How does a binder grip a surface where greasy methionine and valine side chains sit right beside charged arginine and lysine? That is the problem posed by this site on an HPr family phosphocarrier protein from Eubacteriales.

The target sequence: MKDFEYTVQDQLGIHARPAGQIAKLAKAHPDCEISFAKIGGSKTANAARVMALMSLGAKPGDVLHITVEGANEESVTTAMQELLNNEKL

The starting design, a 90-residue minibinder: QYFYAPPYETKDGKIFAFVLRVGDTFYLIVMRNGIPTLIFKSKIGEEAIKALEEILKEHPDAEPVYEIEVDEEEAREAVEEAERRARARQ

Predicted structure:
Amino acid sequence: MKDFEYTVQDQLGIHARPAGQIAKLAKAHPDCEISFAKIGGSKTANAARVMALMSLGAKPGDVLHITVEGANEESVTTAMQELLNNEKL
Amino acid sequence: QYFYAPPYETKDGKIFAFVLRVGDTFYLIVMRNGIPTLIFKSKIGEEAIKALEEILKEHPDAEPVYEIEVDEEEAREAVEEAERRARARQ
Repeated sequence: MKDFEYTVQDQLGIHARPAGQIAKLAKAHPDCEISFAKIGGSKTANAARVMALMSLGAKPGDVLHITVEGANEESVTTAMQELLNNEKL
Repeated sequence: QYFYAPPYETKDGKIFAFVLRVGDTFYLIVMRNGIPTLIFKSKIGEEAIKALEEILKEHPDAEPVYEIEVDEEEAREAVEEAERRARARQ
């Protein structure tokens, strides 16, 4: 298992467009299970689920705890970090 | 692709409206802050699209969100949650 923290940058939080980008990446790697959770929150979202991601209620400045577990977890973790940072999600 | 038409989102990101085709039925669902509400369902896709258009008249700032996809499992879960919430109101 690999994990990391990410601070939400998008002023609308994880709305439909960022959620779609995250889910697209997660679906491209079905051998990995990827989860998003707000630090301090009670919900966990499967990153392949657009509507679950949106339901987290993440706001700019919230810190997310992201986990990746699977066969290619190292490379998938790097890809997710790059997506979040490059797109300023 | 289980979205029958492009989904729409308001500029503030608070309203996300869409029509899903699951089996032979078309479901108009509006998500408000991540919570789905079943608005309308029909066996006729055009009826669901017209119902979506009525929602969009109330939200003139809503824009289509392209390149967002849901798979069958996610579509079925969204419909089930929306229907469960509708029954709980009875």

Every structure and binding change here is computed by a prediction model, not measured. Each step makes one or more swaps in the current lead, the best design so far. Residues belong to the binder unless marked as the target's.

Q: Do D12W, M31I and A78I leave the target bound more firmly than the starting design does?

A: No, far less firmly, by prediction. M31 and A78 originally rest against target M51, while D12 grazes target L12. The variant has no reliable placement. Branched isoleucines may fit poorly around that methionine, but no single swap can be blamed.

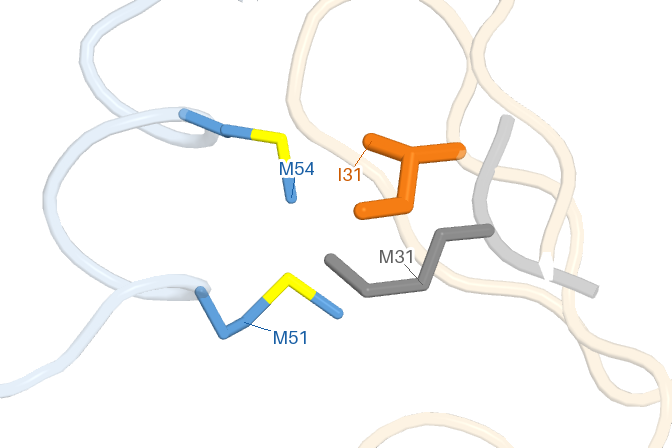
M31I near target M51 and M54, with the old side chain gray, the new one orange and target residues blue. Dashes in these pictures mark polar contacts in a single prediction; a bond that most other predictions lack is treated as absent in the text.

Q: What is the predicted binding consequence of F18Y, E74L and E77W?

A: Decline, and a large one, with no dependable pose. In the lead, F18 lies against target M51, E74 and E77 form salt bridges with target K27 and R49 respectively, and E74 hydrogen-bonds to the backbone of target V50 and M51. Leucine and tryptophan cannot replace those carboxylate interactions, which may contribute.

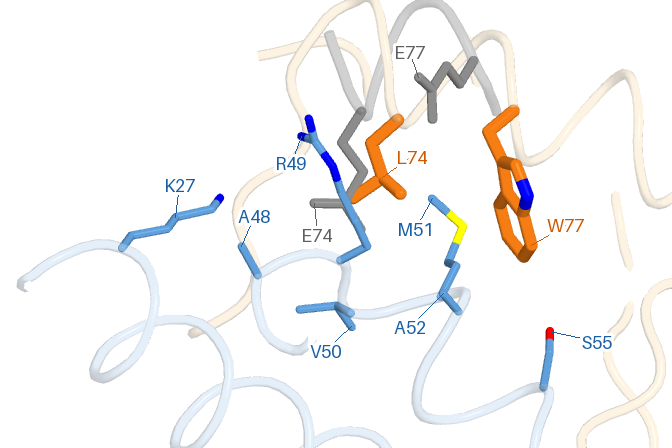
E74L and E77W near target K27, R49, V50 and M51.

Q: Could D71N boost the binder's grip on the target?

A: No, it is expected to reduce binding. Loop residue D71 skims target K27, whereas asparagine makes no lasting contact, and E74 stops packing against target V50. The negative charge may help attract the lysine even without a salt bridge.

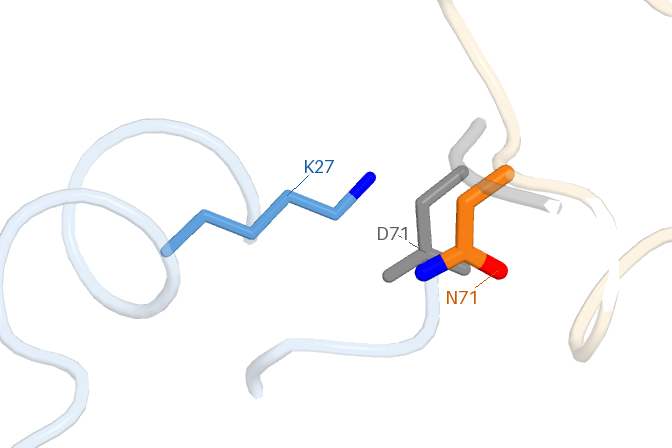
D71N beside target K27.

Q: In your opinion, do F16Y, S42G and E73D push the modelled affinity up or down?

A: Down, sharply, and the variant cannot be placed with confidence. In the lead, F16 covers target A16 and M54, E73 pairs with target R49, and S42 has no regular contact. A hydroxyl on a nonpolar patch or a shorter acid could each be costly.

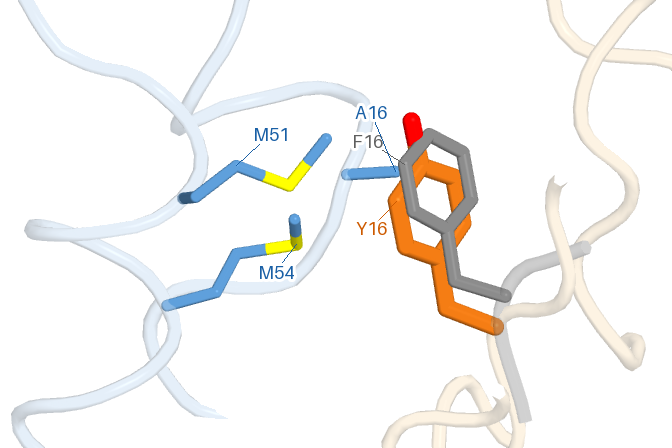
F16Y near target A16, M51 and M54.

Q: Which way does the predicted affinity move with V70L, E74M and A78M?

A: It stays about level, so the lead stands. M74 lies against target K27 and R49 without glutamate's salt bridge or backbone hydrogen bonds, and L70 only brushes the lysine. Target M51 keeps its contact with position 78, gains P36 and loses F18, while E67 meets target Q21. New packing may offset the lost bonds.

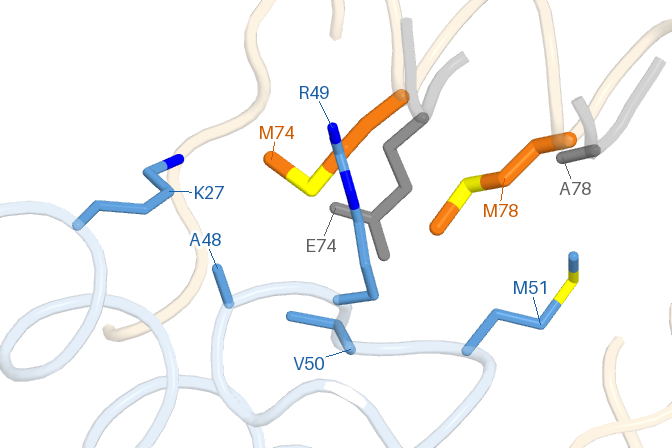
E74M and A78M near target K27, R49 and M51.

Q: Could you check whether the V65I version is a better binder than the current lead?

A: They are predicted to be on par, and the swap is not kept. V65 sits against target A16 from a loop, while isoleucine only grazes target A16 and R17. The extra carbon seems to add nothing.

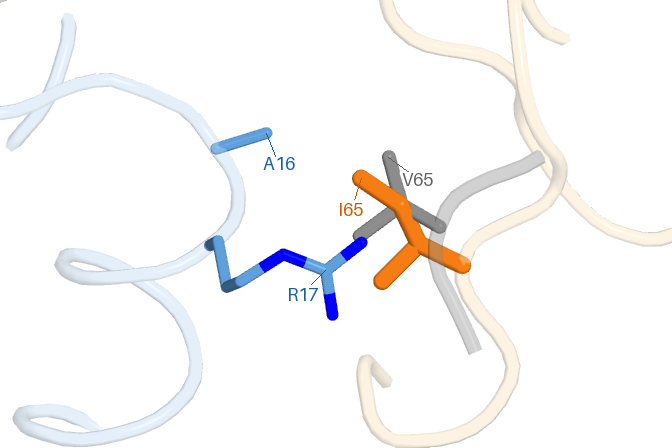
V65I beside target A16 and R17.

Q: I'm curious: do E9D, K11R and P64S leave the target held more firmly?

A: No, less firmly, as modelled. E9 hydrogen-bonds to target H15 and the backbone of target A16, while the shorter D9 keeps only packing with that alanine. V65 also loses target A16, and E74 loses its salt bridge to target K27 and its packing with target V50. Contacts at 11 and 64 are unchanged, so lost reach at 9 is a plausible cause.

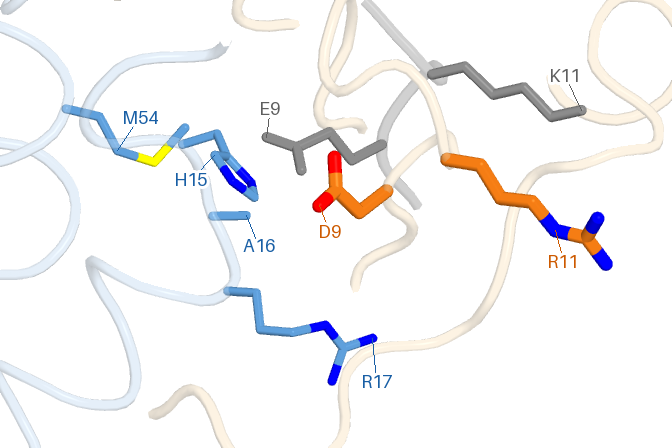
E9D and K11R near target H15, A16 and R17.

Q: What verdict describes the computed effect on binding of D12W, M31N and E77Q?

A: Decline. It is steep, and no trustworthy pose emerges. Asparagine puts a polar group where M31 meets target M51, glutamine removes a charge paired with target R49, and tryptophan adds bulk near target L12. Any of these might contribute.

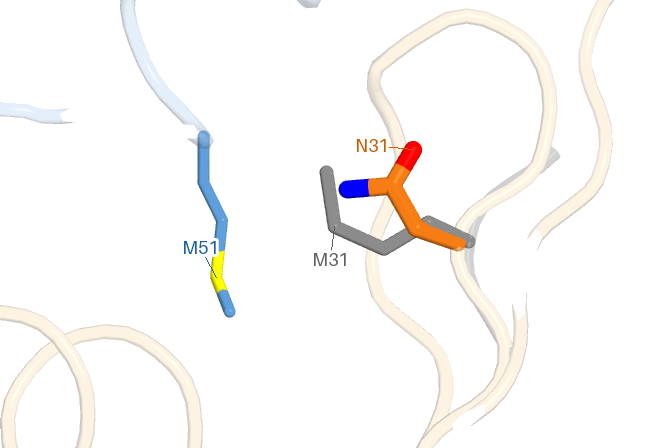
M31N near target M51, with the variant laid onto the earlier design's pose.

Q: Could E9M, F16N and F18Y strengthen binding?

A: No, predicted binding falls greatly, leaving the placement uncertain. The swaps remove the acid that bonds to target H15 and A16, and add polarity where two strand phenylalanines cover target A16, M51 and M54. That probably mismatches both kinds of surface.

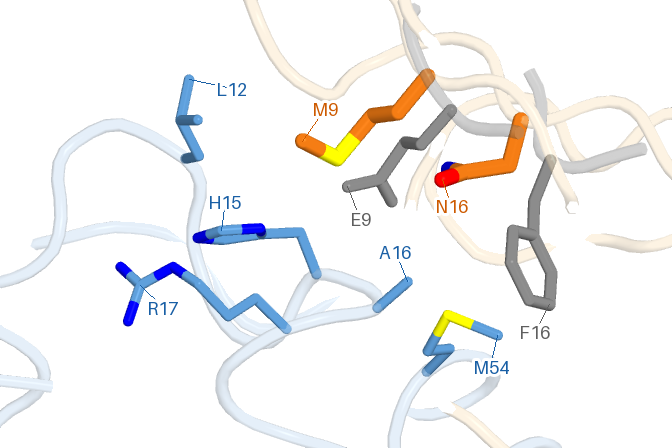
E9M and F16N near target H15, A16 and M54.

Q: Would you say F16P, D71S and E73H push the expected affinity up or down?

A: Far down, with no convincing pose. Proline removes the ring covering target A16 and M54 and, lacking a backbone NH, may disturb the strand. The other swaps remove acids near target K27 and R49.

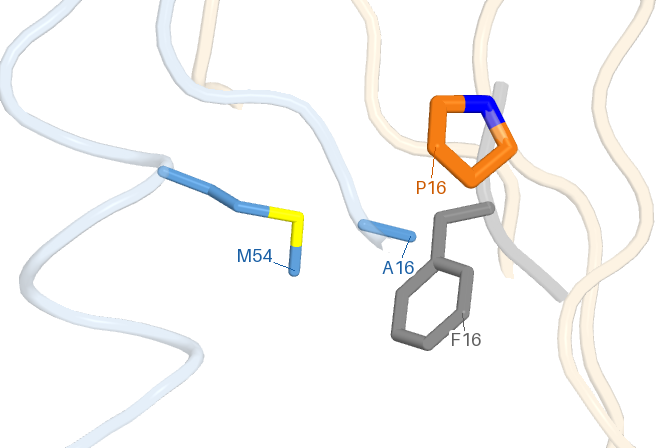
F16P near target A16 and M54.

Q: In which direction does the computed affinity move with G13A, I15V and I68L?

A: Upward, and all three swaps enter the current lead. G13 barely reaches target L12 and H15, whereas alanine settles against both. Position 15 makes no steady contact either way, and L68 keeps target A16 but here loses target V50. The added methyl at 13 is a likely contributor, though it is not tested alone.

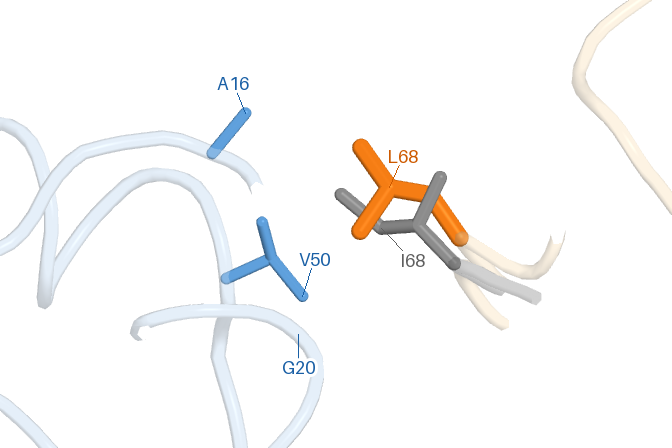
I68L near target A16, G20 and V50.

Q: Is the version with F16M, E73G and E77T a better binder than the current lead?

A: No, it is predicted to be poorer. G73 and T77 hardly touch target R49, so both salt bridges to it vanish. M16 keeps target M54 but trades target A16 for target M51, which A78 releases. A new contact between M31 and target M54 apparently cannot compensate.

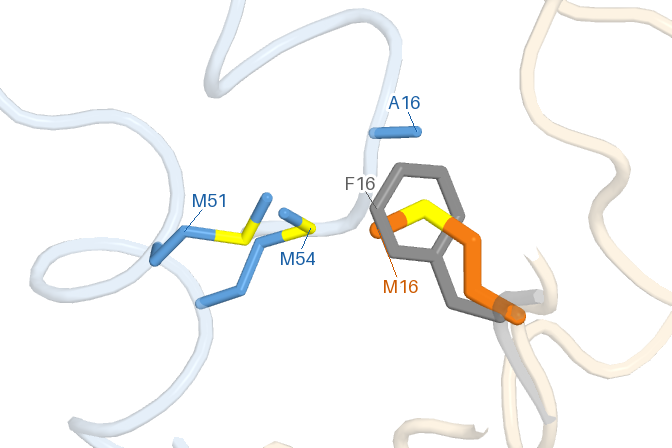
F16M near target A16, M51 and M54.

Q: Does P36K leave the target bound more firmly than the current lead does?

A: Yes, far more firmly in the prediction, and the swap is carried forward. P36 has no steady contact, while K36 lies against target M51, presumably through its hydrocarbon stem. M31 gains packing with target M54 and E74 with target M51, although F3 leaves target M51 and G34 loses a backbone hydrogen bond to target S55. Removing proline may also relax this strand.

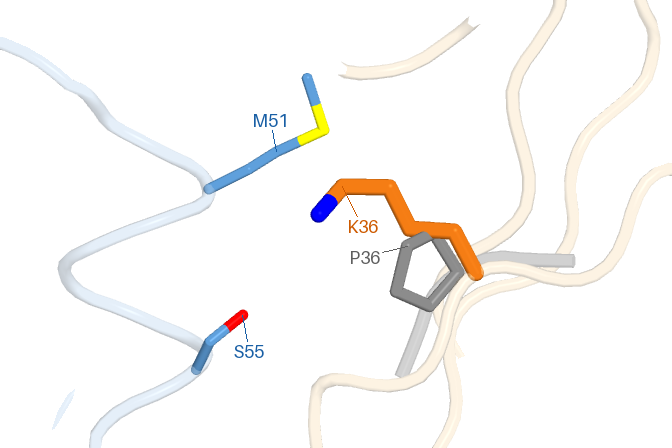
P36K near target M51 and S55.

Q: What do F16Q, L68V and E69F do to modelled binding?

A: Decline. In the current lead, F16 and L68 both cover target A16. Their replacements abandon it, keeping only target M54 and V50 respectively. M31 and E73 also lose packing with target M51 and R49. A backbone hydrogen bond from F69 to target K27 and the return of F3 to target M51 seem insufficient.

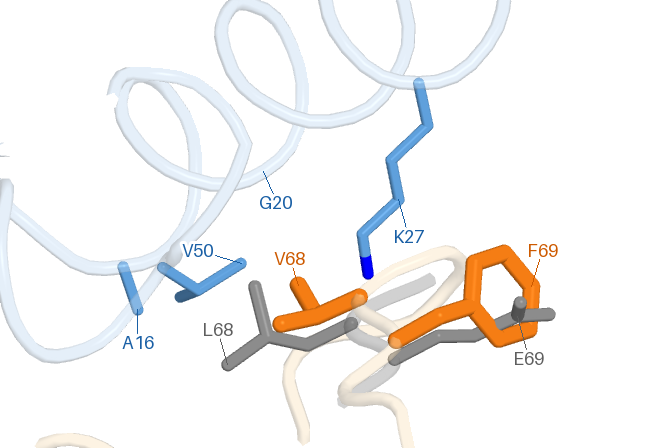
L68V and E69F near target A16, K27 and V50.

Q: Could E9D alone boost binding?

A: No, it is expected to reduce binding greatly. E9 touches target A16 and hydrogen-bonds to its backbone, while aspartate makes no stable contact. The binder shifts: A13, F16 and E73 lose packing with target L12, A16 and R49, as L68 and V70 move onto target M51. With charge unchanged, reach appears to matter.

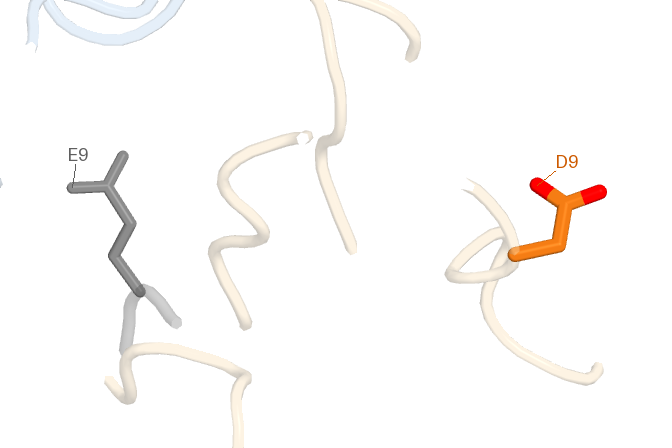
E9D, with the old binder laid onto the new pose.

Q: In your view, does M31A push the predicted affinity up or down?

A: Down, so the lead keeps methionine. M31 spans target M51 and M54, and alanine holds neither, probably leaving a gap in the nonpolar packing.

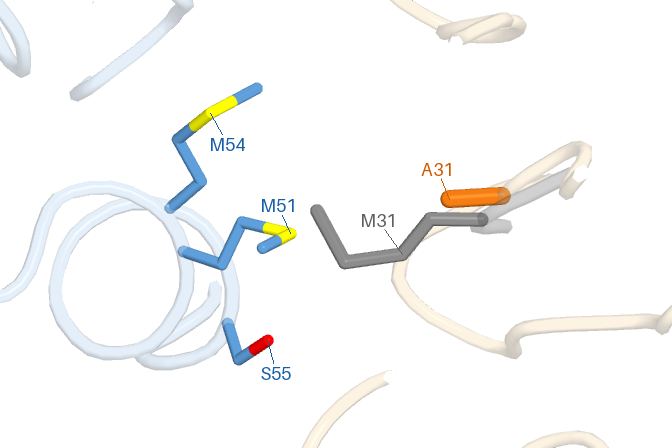
M31A near target M51, M54 and S55.

The best design carries G13A, I15V, P36K and I68L. Its interface is confidently modelled, and it is predicted to bind far better than the start.

Its sequence: QYFYAPPYETKDAKVFAFVLRVGDTFYLIVMRNGIKTLIFKSKIGEEAIKALEEILKEHPDAEPVYELEVDEEEAREAVEEAERRARARQ

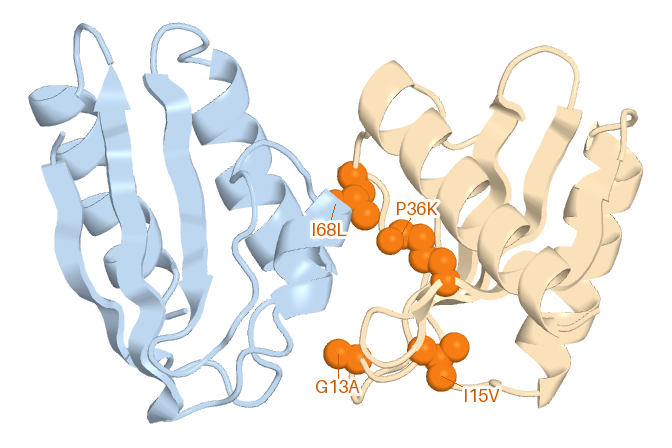
The final complex, with the target pale blue, the binder pale orange and side chains that differ from the start as orange spheres.

The predictions favor broad nonpolar cover for target M51 and M54, supplied by F16, F18, M31, A78 and probably the stem of K36. They also favor enclosing target A16 with F16, V65 and L68, while a glutamate at 9 reaches its backbone. Alanine at 13 appears to suit target L12 and H15.

On the charged side, the favored design pairs E73 and E77 with target R49, keeps D71, and bonds E74 to the backbone of target V50 and M51, though methionine at 74 is tolerated in one combination.

Single swaps argue against shortening E9, trimming M31, neutralizing D71 or keeping proline at 36. Combined swaps suggest, less certainly, that a binder should also avoid replacing the phenylalanines at 16 and 18 or removing the acids around target R49.